Scientist: What surface does this nanobody cover on its target, polyketide cyclase?

The target sequence is MPVMQSRIIHLSVEKPWAEVYDFAANPGNMPRWAAGLAGGLEADGEDWIAKGGPLGEVRVNFAPHNEFGVIDHVVTLPDGLKVYNALRVTPNGSGTEVSFTLLRLEGMTDEDFEQDASAITADLEMLKSLLEAD

The starting nanobody is EVQLVESGGRLVRTGGSLRLSCAASGRLSIHTILGWFRQAPGKEREVVAAIARSYGLTWHADFVKGRFTISRDNAKNTVYLQMNSLKPEDTAVYYCAAVEYLPNWAAYTDYWGQGTQVTVSS

A model of the two together, with the target as the first chain:
Amino acid sequence: MPVMQSRIIHLSVEKPWAEVYDFAANPGNMPRWAAGLAGGLEADGEDWIAKGGPLGEVRVNFAPHNEFGVIDHVVTLPDGLKVYNALRVTPNGSGTEVSFTLLRLEGMTDEDFEQDASAITADLEMLKSLLEAD
Amino acid sequence: EVQLVESGGRLVRTGGSLRLSCAASGRLSIHTILGWFRQAPGKEREVVAAIARSYGLTWHADFVKGRFTISRDNAKNTVYLQMNSLKPEDTAVYYCAAVEYLPNWAAYTDYWGQGTQVTVSS
Repeated sequence: MPVMQSRIIHLSVEKPWAEVYDFAANPGNMPRWAAGLAGGLEADGEDWIAKGGPLGEVRVNFAPHNEFGVIDHVVTLPDGLKVYNALRVTPNGSGTEVSFTLLRLEGMTDEDFEQDASAITADLEMLKSLLEAD
Repeated sequence: EVQLVESGGRLVRTGGSLRLSCAASGRLSIHTILGWFRQAPGKEREVVAAIARSYGLTWHADFVKGRFTISRDNAKNTVYLQMNSLKPEDTAVYYCAAVEYLPNWAAYTDYWGQGTQVTVSS
């Protein structure tokens, strides 16, 4: 597998790091800001389960609690395909920088890649909006 | 809009073979998983086999393992189901489906064909 093209999608949240991490790292909150999970997540042991449509359940495994802002998670599709999502939060003065490393998967067109980037941007904007409304 | 048209369903004898085809029209994103499903009378629709567009990975249900093989032809924008060693319990309407997952790989949109009847006789 060659090194893929990448893009870091990021924004700043005007809330302290600990507050942003506690909210964003909680899988129970993820359906509130990640549009693809609006149908909900249910805990099943150490994994979380989303309805993945006619192909069955989608499993999500999150990085354990940590002091470094790692909210990375692996999505396992019903056919066993695993997708790694690199989501991070780091201090930025009195606020927080949120970042997602988007990889251009083999076979993606420029349009596919830009659609992915736009969707992730929208999710992070929703996360920002929810956190800053408090 | 994606349209899927199945073909190849027919009456075959137990032990026979059959190849189903599904022609796709319209744009399918790289995040799409293509699959074959079946529904026998009075039963719920069940997944038979699936193939990921982006990685070429395939998955087959245990009840068809070793007998059915999913494949695709990118040039013809077509997915196939090769069915060997057919049994009467394989009798069903077979549907082609495309399931497009969003970038976070949890949300989806699905598209379905109209189905093709496969009947396996003694």

Colleague: It covers hydrophobic strand residues such as Leu77 and Leu81, loops bearing Gly52 to Leu55 and Pro78 to Asp79, and a helix carrying the acidic Asp112 and Asp116. All structures and outcomes here are computed predictions, not assay measurements. Numbering is sequential along each chain, with no antibody scheme. Replacements are always in the binder, and each variant is compared with the best so far, the parent sequence.

Scientist: What happens with Ile33Ser in CDR1, plus Val99Ser and Tyr108Ile in CDR3?

Colleague: The calculation strongly disfavors them. All three original side chains rest against the target's Gly52 to Leu55 loop. The variant has no reliable pose, but two small polar serines and the loss of a ring probably strip away much of that loop's hydrophobic cover.

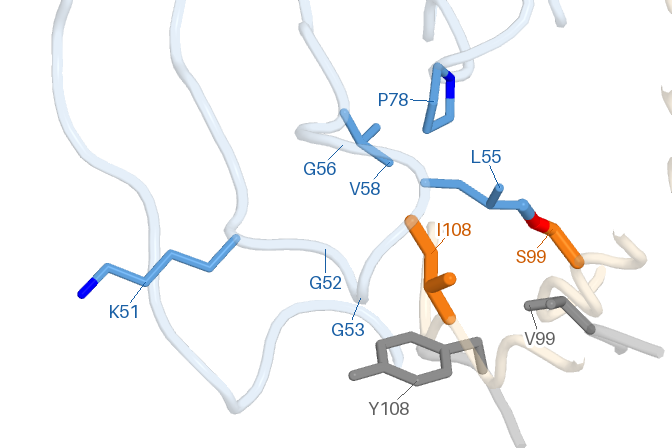
Tyr108Ile and Val99Ser near target Gly52, Gly53 and Leu55, with old side chains gray, new ones orange and target residues blue. Dashes in these pictures mark polar contacts in a single prediction; a bond that most other predictions lack is treated as absent in the text.

Scientist: And Ile30Asn, Ala52Ile, Tyr108Gln and Asp110Glu, across the three CDRs?

Colleague: That is a far poorer predicted binder. In the parent sequence, Ile30 lies against target Gly107, Met108 and Asp112, Ala52 grazes target Asp79, and Tyr108 and Asp110 share target Pro54. The variant cannot be placed with confidence, so no single replacement takes the blame.

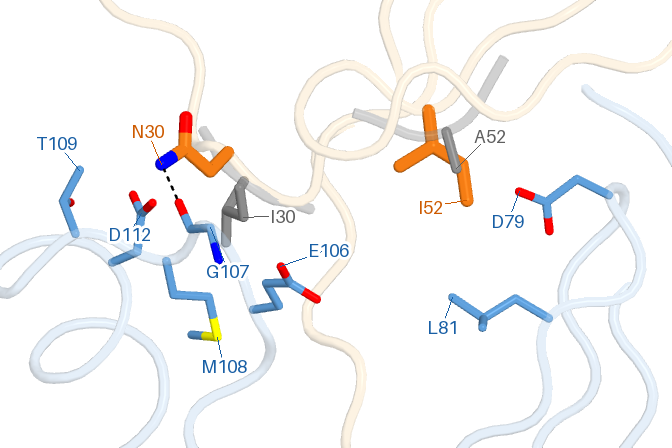
Ile30Asn and Ala52Ile beside target Asp79, Gly107, Met108 and Asp112.

Scientist: What about Ala52Lys with Asp110Met?

Colleague: The pair is far inferior by the score. A long lysine may not fit where alanine just reaches target Asp79, despite the complementary charge, or methionine may disturb the contact with target Pro54. Without a dependable pose, both remain guesses.

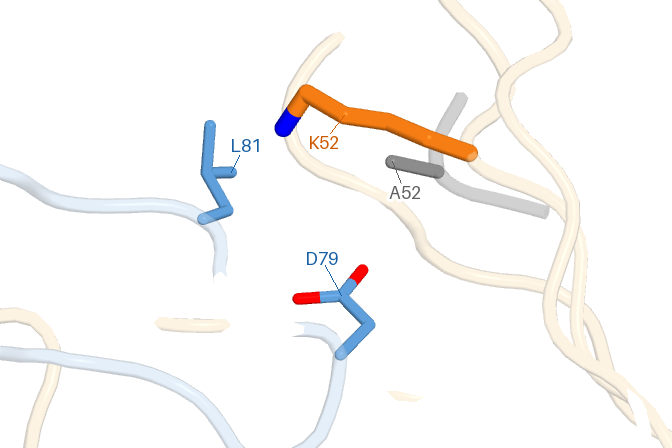
Ala52Lys with target Asp79 and Leu81.

Scientist: How do Ser29Ala, Tyr55Val and Asn104Leu fare, one in each CDR?

Colleague: The score is about level, and the parent sequence stays. Leu104 settles against target Phe100 and Ile120, whereas asparagine makes only glancing contacts. However, Val55 gives up tyrosine's contact with target Leu81, and Ala29 loses a faint touch on target Asp112. Gain and loss may cancel.

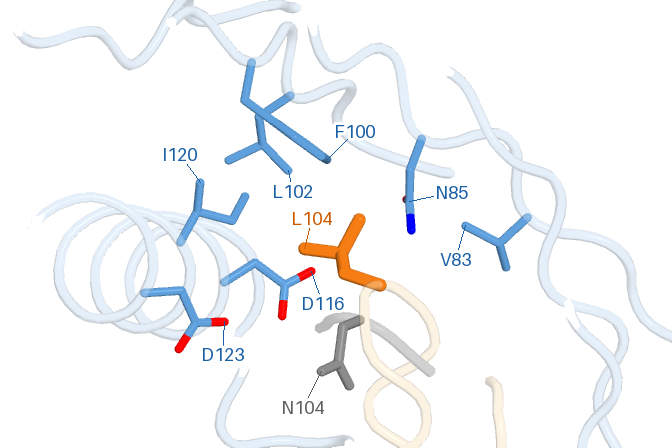
Asn104Leu among target Asn85, Phe100 and Ile120.

Scientist: Suppose we take Ile30Tyr, Ser54Lys, Val99Phe and Asn104Trp.

Colleague: Together they are expected neither to help nor to hurt, and are not kept. Tyr30 and CDR2's Lys54 reach target Leu105, while Trp104 meets target Asn85, Phe100 and Ile120. Meanwhile position 99 loses target Leu55, and the binder's framework Trp112 leaves target Pro54. Added bulk seems to trade contact on one patch for contact on another.

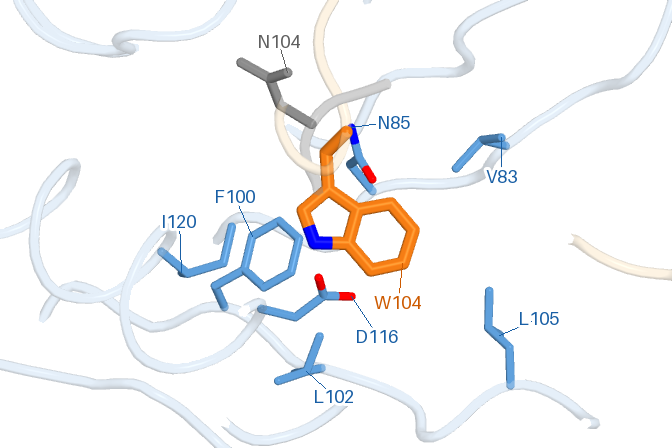
Asn104Trp with target Asn85, Phe100 and Ile120.

Scientist: What of Arg27Phe in CDR1, Tyr55Phe in CDR2 and Pro103Asn in CDR3?

Colleague: The calculation has no real preference, so the parent sequence stands. Phe27 exchanges salt bridges to target Glu111 and Asp112 for simple packing against Glu111. Phe55 still covers target Leu81, and Asn103 keeps target Asp116 but not Ala119. Those salt bridges may be dispensable, or offset by new contacts elsewhere.

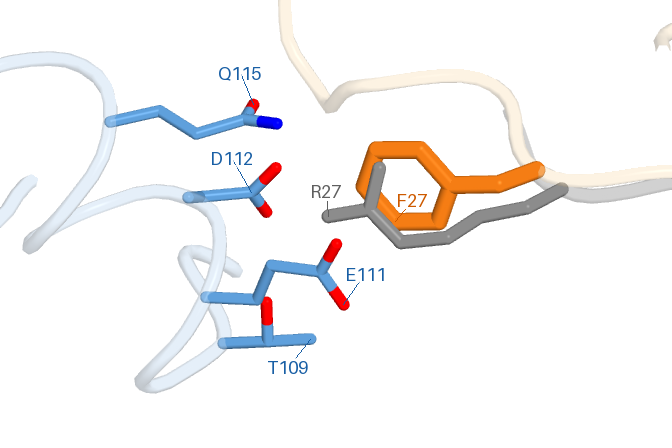
Arg27Phe near target Glu111 and Asp112.

Scientist: And His31Glu in CDR1, with Ala106Val, Ala107Tyr and Tyr108Ser in CDR3?

Colleague: These are expected to hurt. His31 hydrogen-bonds to target Asp116, which glutamate would probably repel. The alanines fit closely against target Leu37 and Gly36, where larger groups may crowd, and serine lacks Tyr108's broad face. The new contacts are too uncertain to describe.

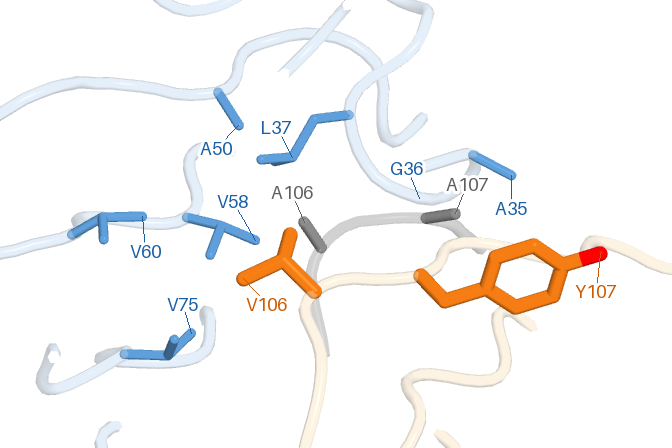
Ala106Val and Ala107Tyr beside target Ala35, Gly36 and Leu37.

Scientist: How about the aromatic positions, with Tyr55Phe, Tyr101Phe, Trp105Met and Tyr108Gln?

Colleague: This variant is a poorer predicted binder, with no trustworthy pose. In the parent sequence's CDR3, Tyr101 hydrogen-bonds to the backbone of target Gly52, and Trp105 covers hydrophobic target residues including Val75, Leu77 and Val83. Removing the hydroxyl at 101 and the rings at 105 and 108 could each contribute.

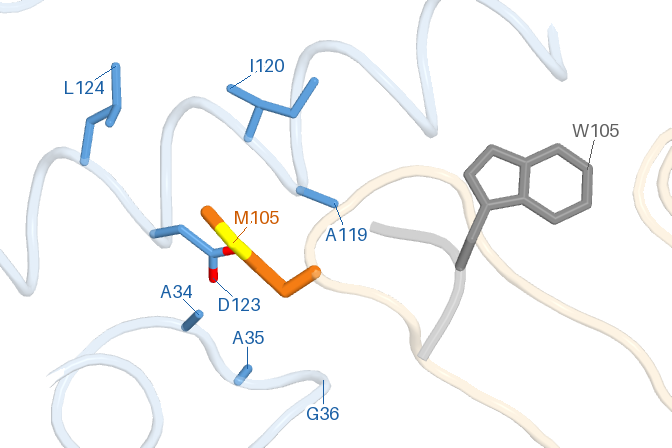
Trp105Met, with the variant laid onto the earlier design's pose, near target Gly36, Ile120 and Asp123.

Scientist: What do His31Phe and Tyr55Asn do?

Colleague: The modelled interface improves, and this becomes the parent sequence. Position 31 drops its hydrogen bond to target Asp116 and nestles among target Leu81, Leu105 and Met108, a greasy cluster well suited to a phenyl ring. Asn55 vacates that same Leu81 and only brushes target Asp79. Phenylalanine is the tempting explanation, but the two replacements arrive together.

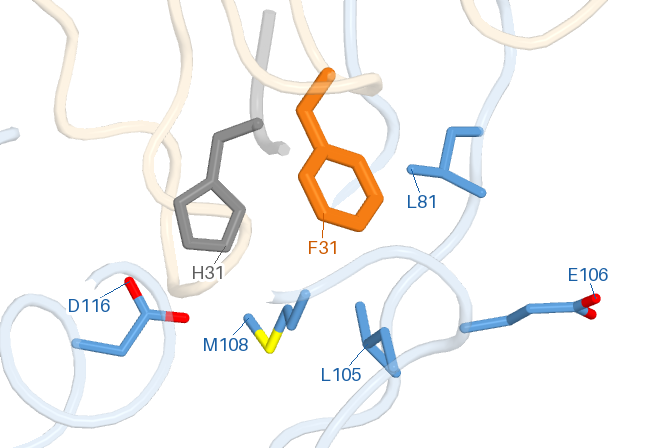
His31Phe among target Leu81, Leu105, Met108 and Asp116.

Scientist: From there, what about Ile30Val and Tyr108Asp?

Colleague: The calculation disfavors the pair. Val30 keeps target Gly107 and adds Met108, but Asp108 hardly reaches target Gly52 and Gly53, where tyrosine rests. Glycines leave their backbone exposed, which plausibly suits a flat ring better than a short, charged side chain.

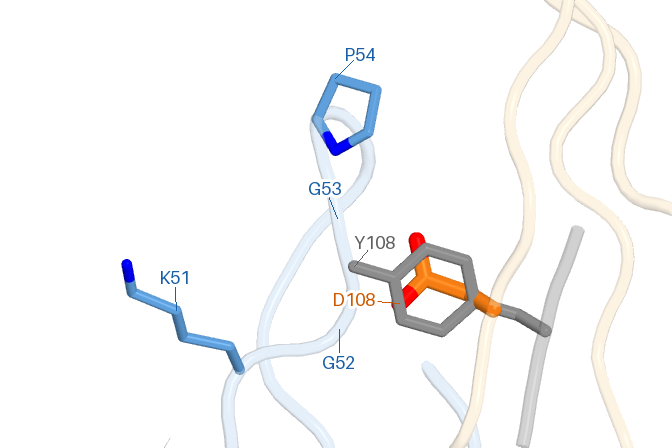
Tyr108Asp beside target Gly52, Gly53 and Pro54.

Scientist: And Ile30Ser with Phe31Tyr?

Colleague: Here the modelled interface deteriorates. Ser30 swaps packing against target Gly107 for a hydrogen bond to the backbone of Glu106. Tyr31 holds target Leu81 and Leu105 but loses Met108. Its hydroxyl may sit awkwardly in that hydrophobic cluster, though serine could share responsibility.

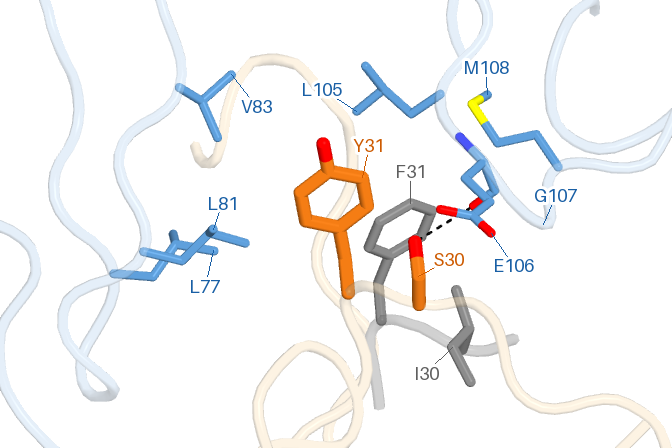
Phe31Tyr and Ile30Ser with target Leu81, Leu105, Glu106 and Met108.

Scientist: What follows from Ile30Tyr and Leu34Thr in CDR1, Trp59Ile in CDR2 and Trp105Ser in CDR3?

Colleague: They give a better predicted binder, and all four enter the parent sequence. Just before this change, Trp105 is modelled away from its starting site, against target Met30, Trp33, His73 and Phe100. Ser105 instead hydrogen-bonds to target Asp116 through both side chain and backbone, and touches Ile120. The binder's Asn104 gains hydrogen bonds to target Asn85, Leu103 and Asp116, so a smaller neighbor may let CDR3 seat more closely. Positions 30 and 34 keep their contacts and 59 loses only marginal ones, but serine's effect is not isolated.

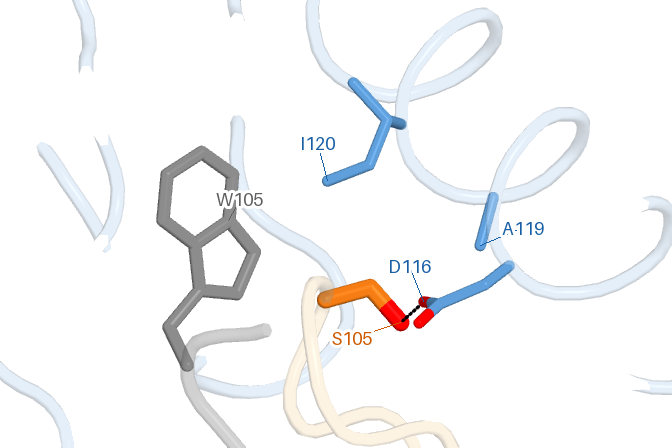
Trp105Ser, with the old binder laid onto the new pose, near target Asp116, Ala119 and Ile120.

Scientist: How do Arg27Ser and Asn104Ser compare?

Colleague: They are roughly tied with the parent sequence, which stays. Arg27 now only skims target Thr109, so there is little to lose. Ser104 preserves the hydrogen bonds to target Asn85 and Asp116, though not to Leu103, suggesting that another small polar residue can do much the same job.

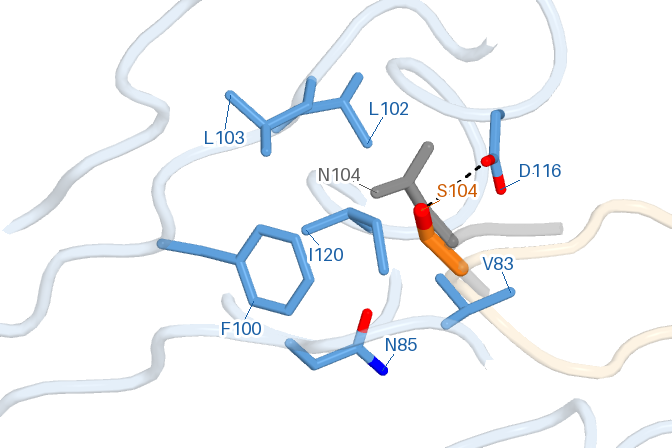
Asn104Ser among target Asn85, Phe100, Leu103 and Asp116.

Scientist: What about Ile33Asn, Ala106Met and Tyr108Leu?

Colleague: That combination is inferior by the score. Met106 gains packing against target Leu37, Val58 and Val75, and Asn33 hydrogen-bonds to the backbone of target Leu55. Yet position 33 loses target Pro78 and Asp79, and Leu108 lacks tyrosine's packing and hydrogen bond at target Gly53. The losses apparently outweigh the gains.

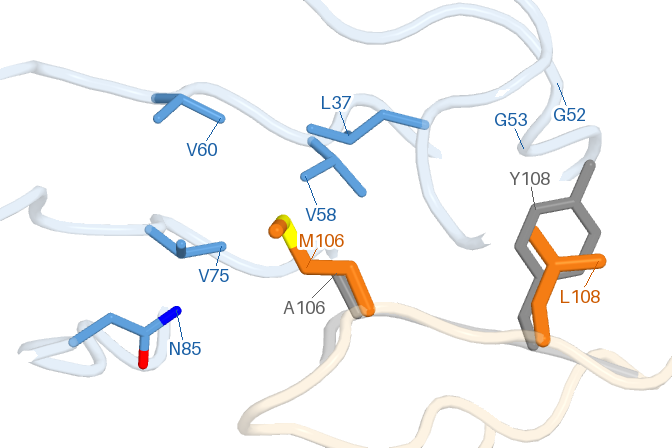
Ala106Met and Tyr108Leu near target Leu37, Gly52, Gly53, Val58 and Val75.

Scientist: And Phe31Arg, Tyr101Asp, Tyr108Gln and Asp110Tyr?

Colleague: The set is expected to hurt. Arg31 forms a salt bridge with target Asp79 but leaves Gly107 and Met108, while Tyr110 spreads over target Gly53 to Leu55. Asp101 and Gln108 retain only fleeting contacts, losing the hydrogen bonds to the target's Gly52 and Gly53 backbone. One new tyrosine does not seem to make up for the two removed.

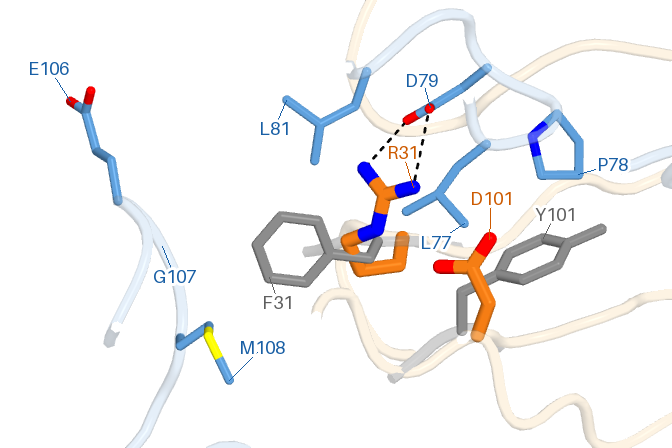
Phe31Arg and Tyr101Asp with target Leu77, Pro78, Asp79 and Leu81.

Scientist: What is the effect of Val99Thr with Ala107Glu?

Colleague: Predicted binding hardly changes, and neither is carried forward. Threonine loosens valine's contact with target Pro54 and Leu55. Glu107 lies against target Ala35, Gly36 and Ala119, covering more than alanine does, but it also approaches target Asp123. Repulsion between the two acids may offset the extra packing.

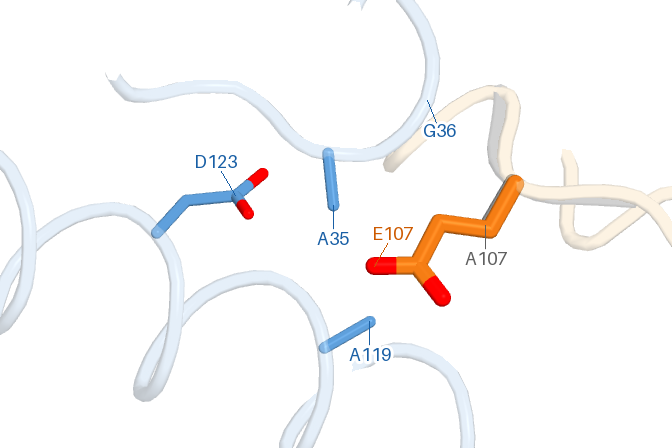
Ala107Glu beside target Ala35, Gly36, Ala119 and Asp123.

Scientist: Suppose we combine Phe31His, Asn55Gly and Asn104Tyr.

Colleague: The variant is neither favored nor disfavored, so the parent sequence remains. The pose shifts, with His31 again hydrogen-bonding to target Asp116 and binder Arg27 regaining its salt bridge to target Glu111. Gly55 loses the bond that asparagine now makes to the backbone of target Asp79. Tyr104 lies along target Phe100, Leu102 and Ile120 while still bonding to Asp116. This looks like an alternative arrangement of similar quality.

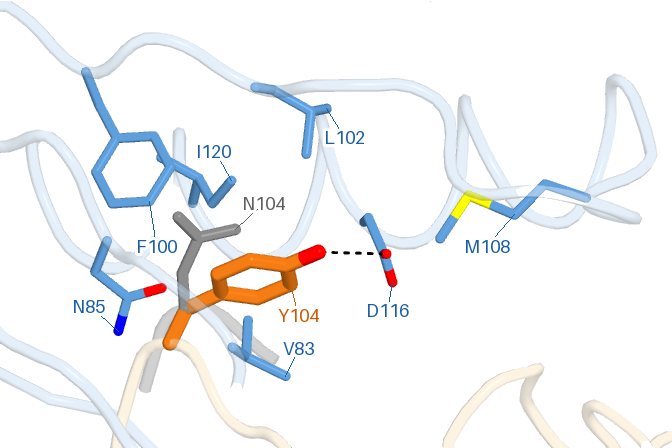
Asn104Tyr, with the old binder laid onto the new pose, among target Phe100, Leu102, Asp116 and Ile120.

Scientist: What about Tyr30Ile, with Ala52Thr and Leu57Lys in CDR2?

Colleague: The calculation favors this variant, and it becomes the parent sequence. Lys57 keeps leucine's contact with target Asp79 and adds a hydrogen bond to the backbone of Pro78. A flexible, positive side chain plausibly suits this acidic loop. Thr52 also stays against target Asp79, while Ile30 retreats to the edge of target Gly107. Binder Ile33 and Tyr101 lose some packing, so the contacts only partly explain the gain.

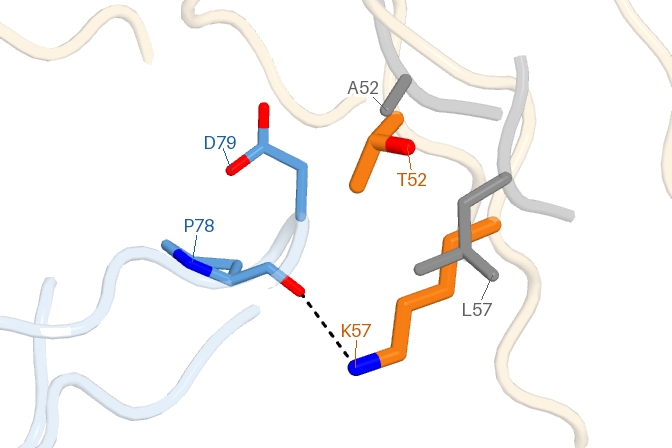
Leu57Lys and Ala52Thr beside target Pro78 and Asp79.

Scientist: Which design ranks highest overall?

Colleague: That last one, a far better predicted binder than the start, with a confidently modelled interface. It carries His31Phe, Leu34Thr, Ala52Thr, Tyr55Asn, Leu57Lys, Trp59Ile and Trp105Ser, with position 30 back at isoleucine.

Its sequence is EVQLVESGGRLVRTGGSLRLSCAASGRLSIFTITGWFRQAPGKEREVVAAITRSNGKTIHADFVKGRFTISRDNAKNTVYLQMNSLKPEDTAVYYCAAVEYLPNSAAYTDYWGQGTQVTVSS

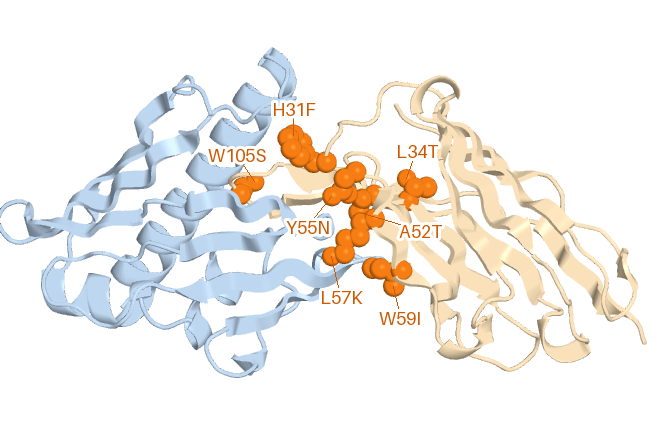
The whole final complex, with the target pale blue, the binder pale orange and side chains that differ from the start as orange spheres.

Scientist: So what does this target want from a binder?

Colleague: The predictions favor hydrophobic cover over the target's Gly52 to Leu55 loop, supplied by binder Tyr101, Tyr108, Ile33 and Val99 together with framework Phe37 and Trp112. They also favor designs with phenylalanine at 31 against target Leu81 and Met108, although histidine is accommodated in a shifted pose.

Near the target's aspartates, the preferred design is polar. Binder Thr52, Ser54, Asn55 and Lys57 surround Asp79, while binder Asn104 and a small Ser105 hydrogen-bond to Asp116. Binder positions 27 and 104 appear tolerant of varied side chains.

The calculations argue most consistently against replacing Tyr108, since every variant lacking it ranks lower, though none changes it alone. With the same caution, they discourage small polar residues at 33, bulky ones at 52, replacing Tyr101 or Asp110, and glutamate, arginine or tyrosine at 31.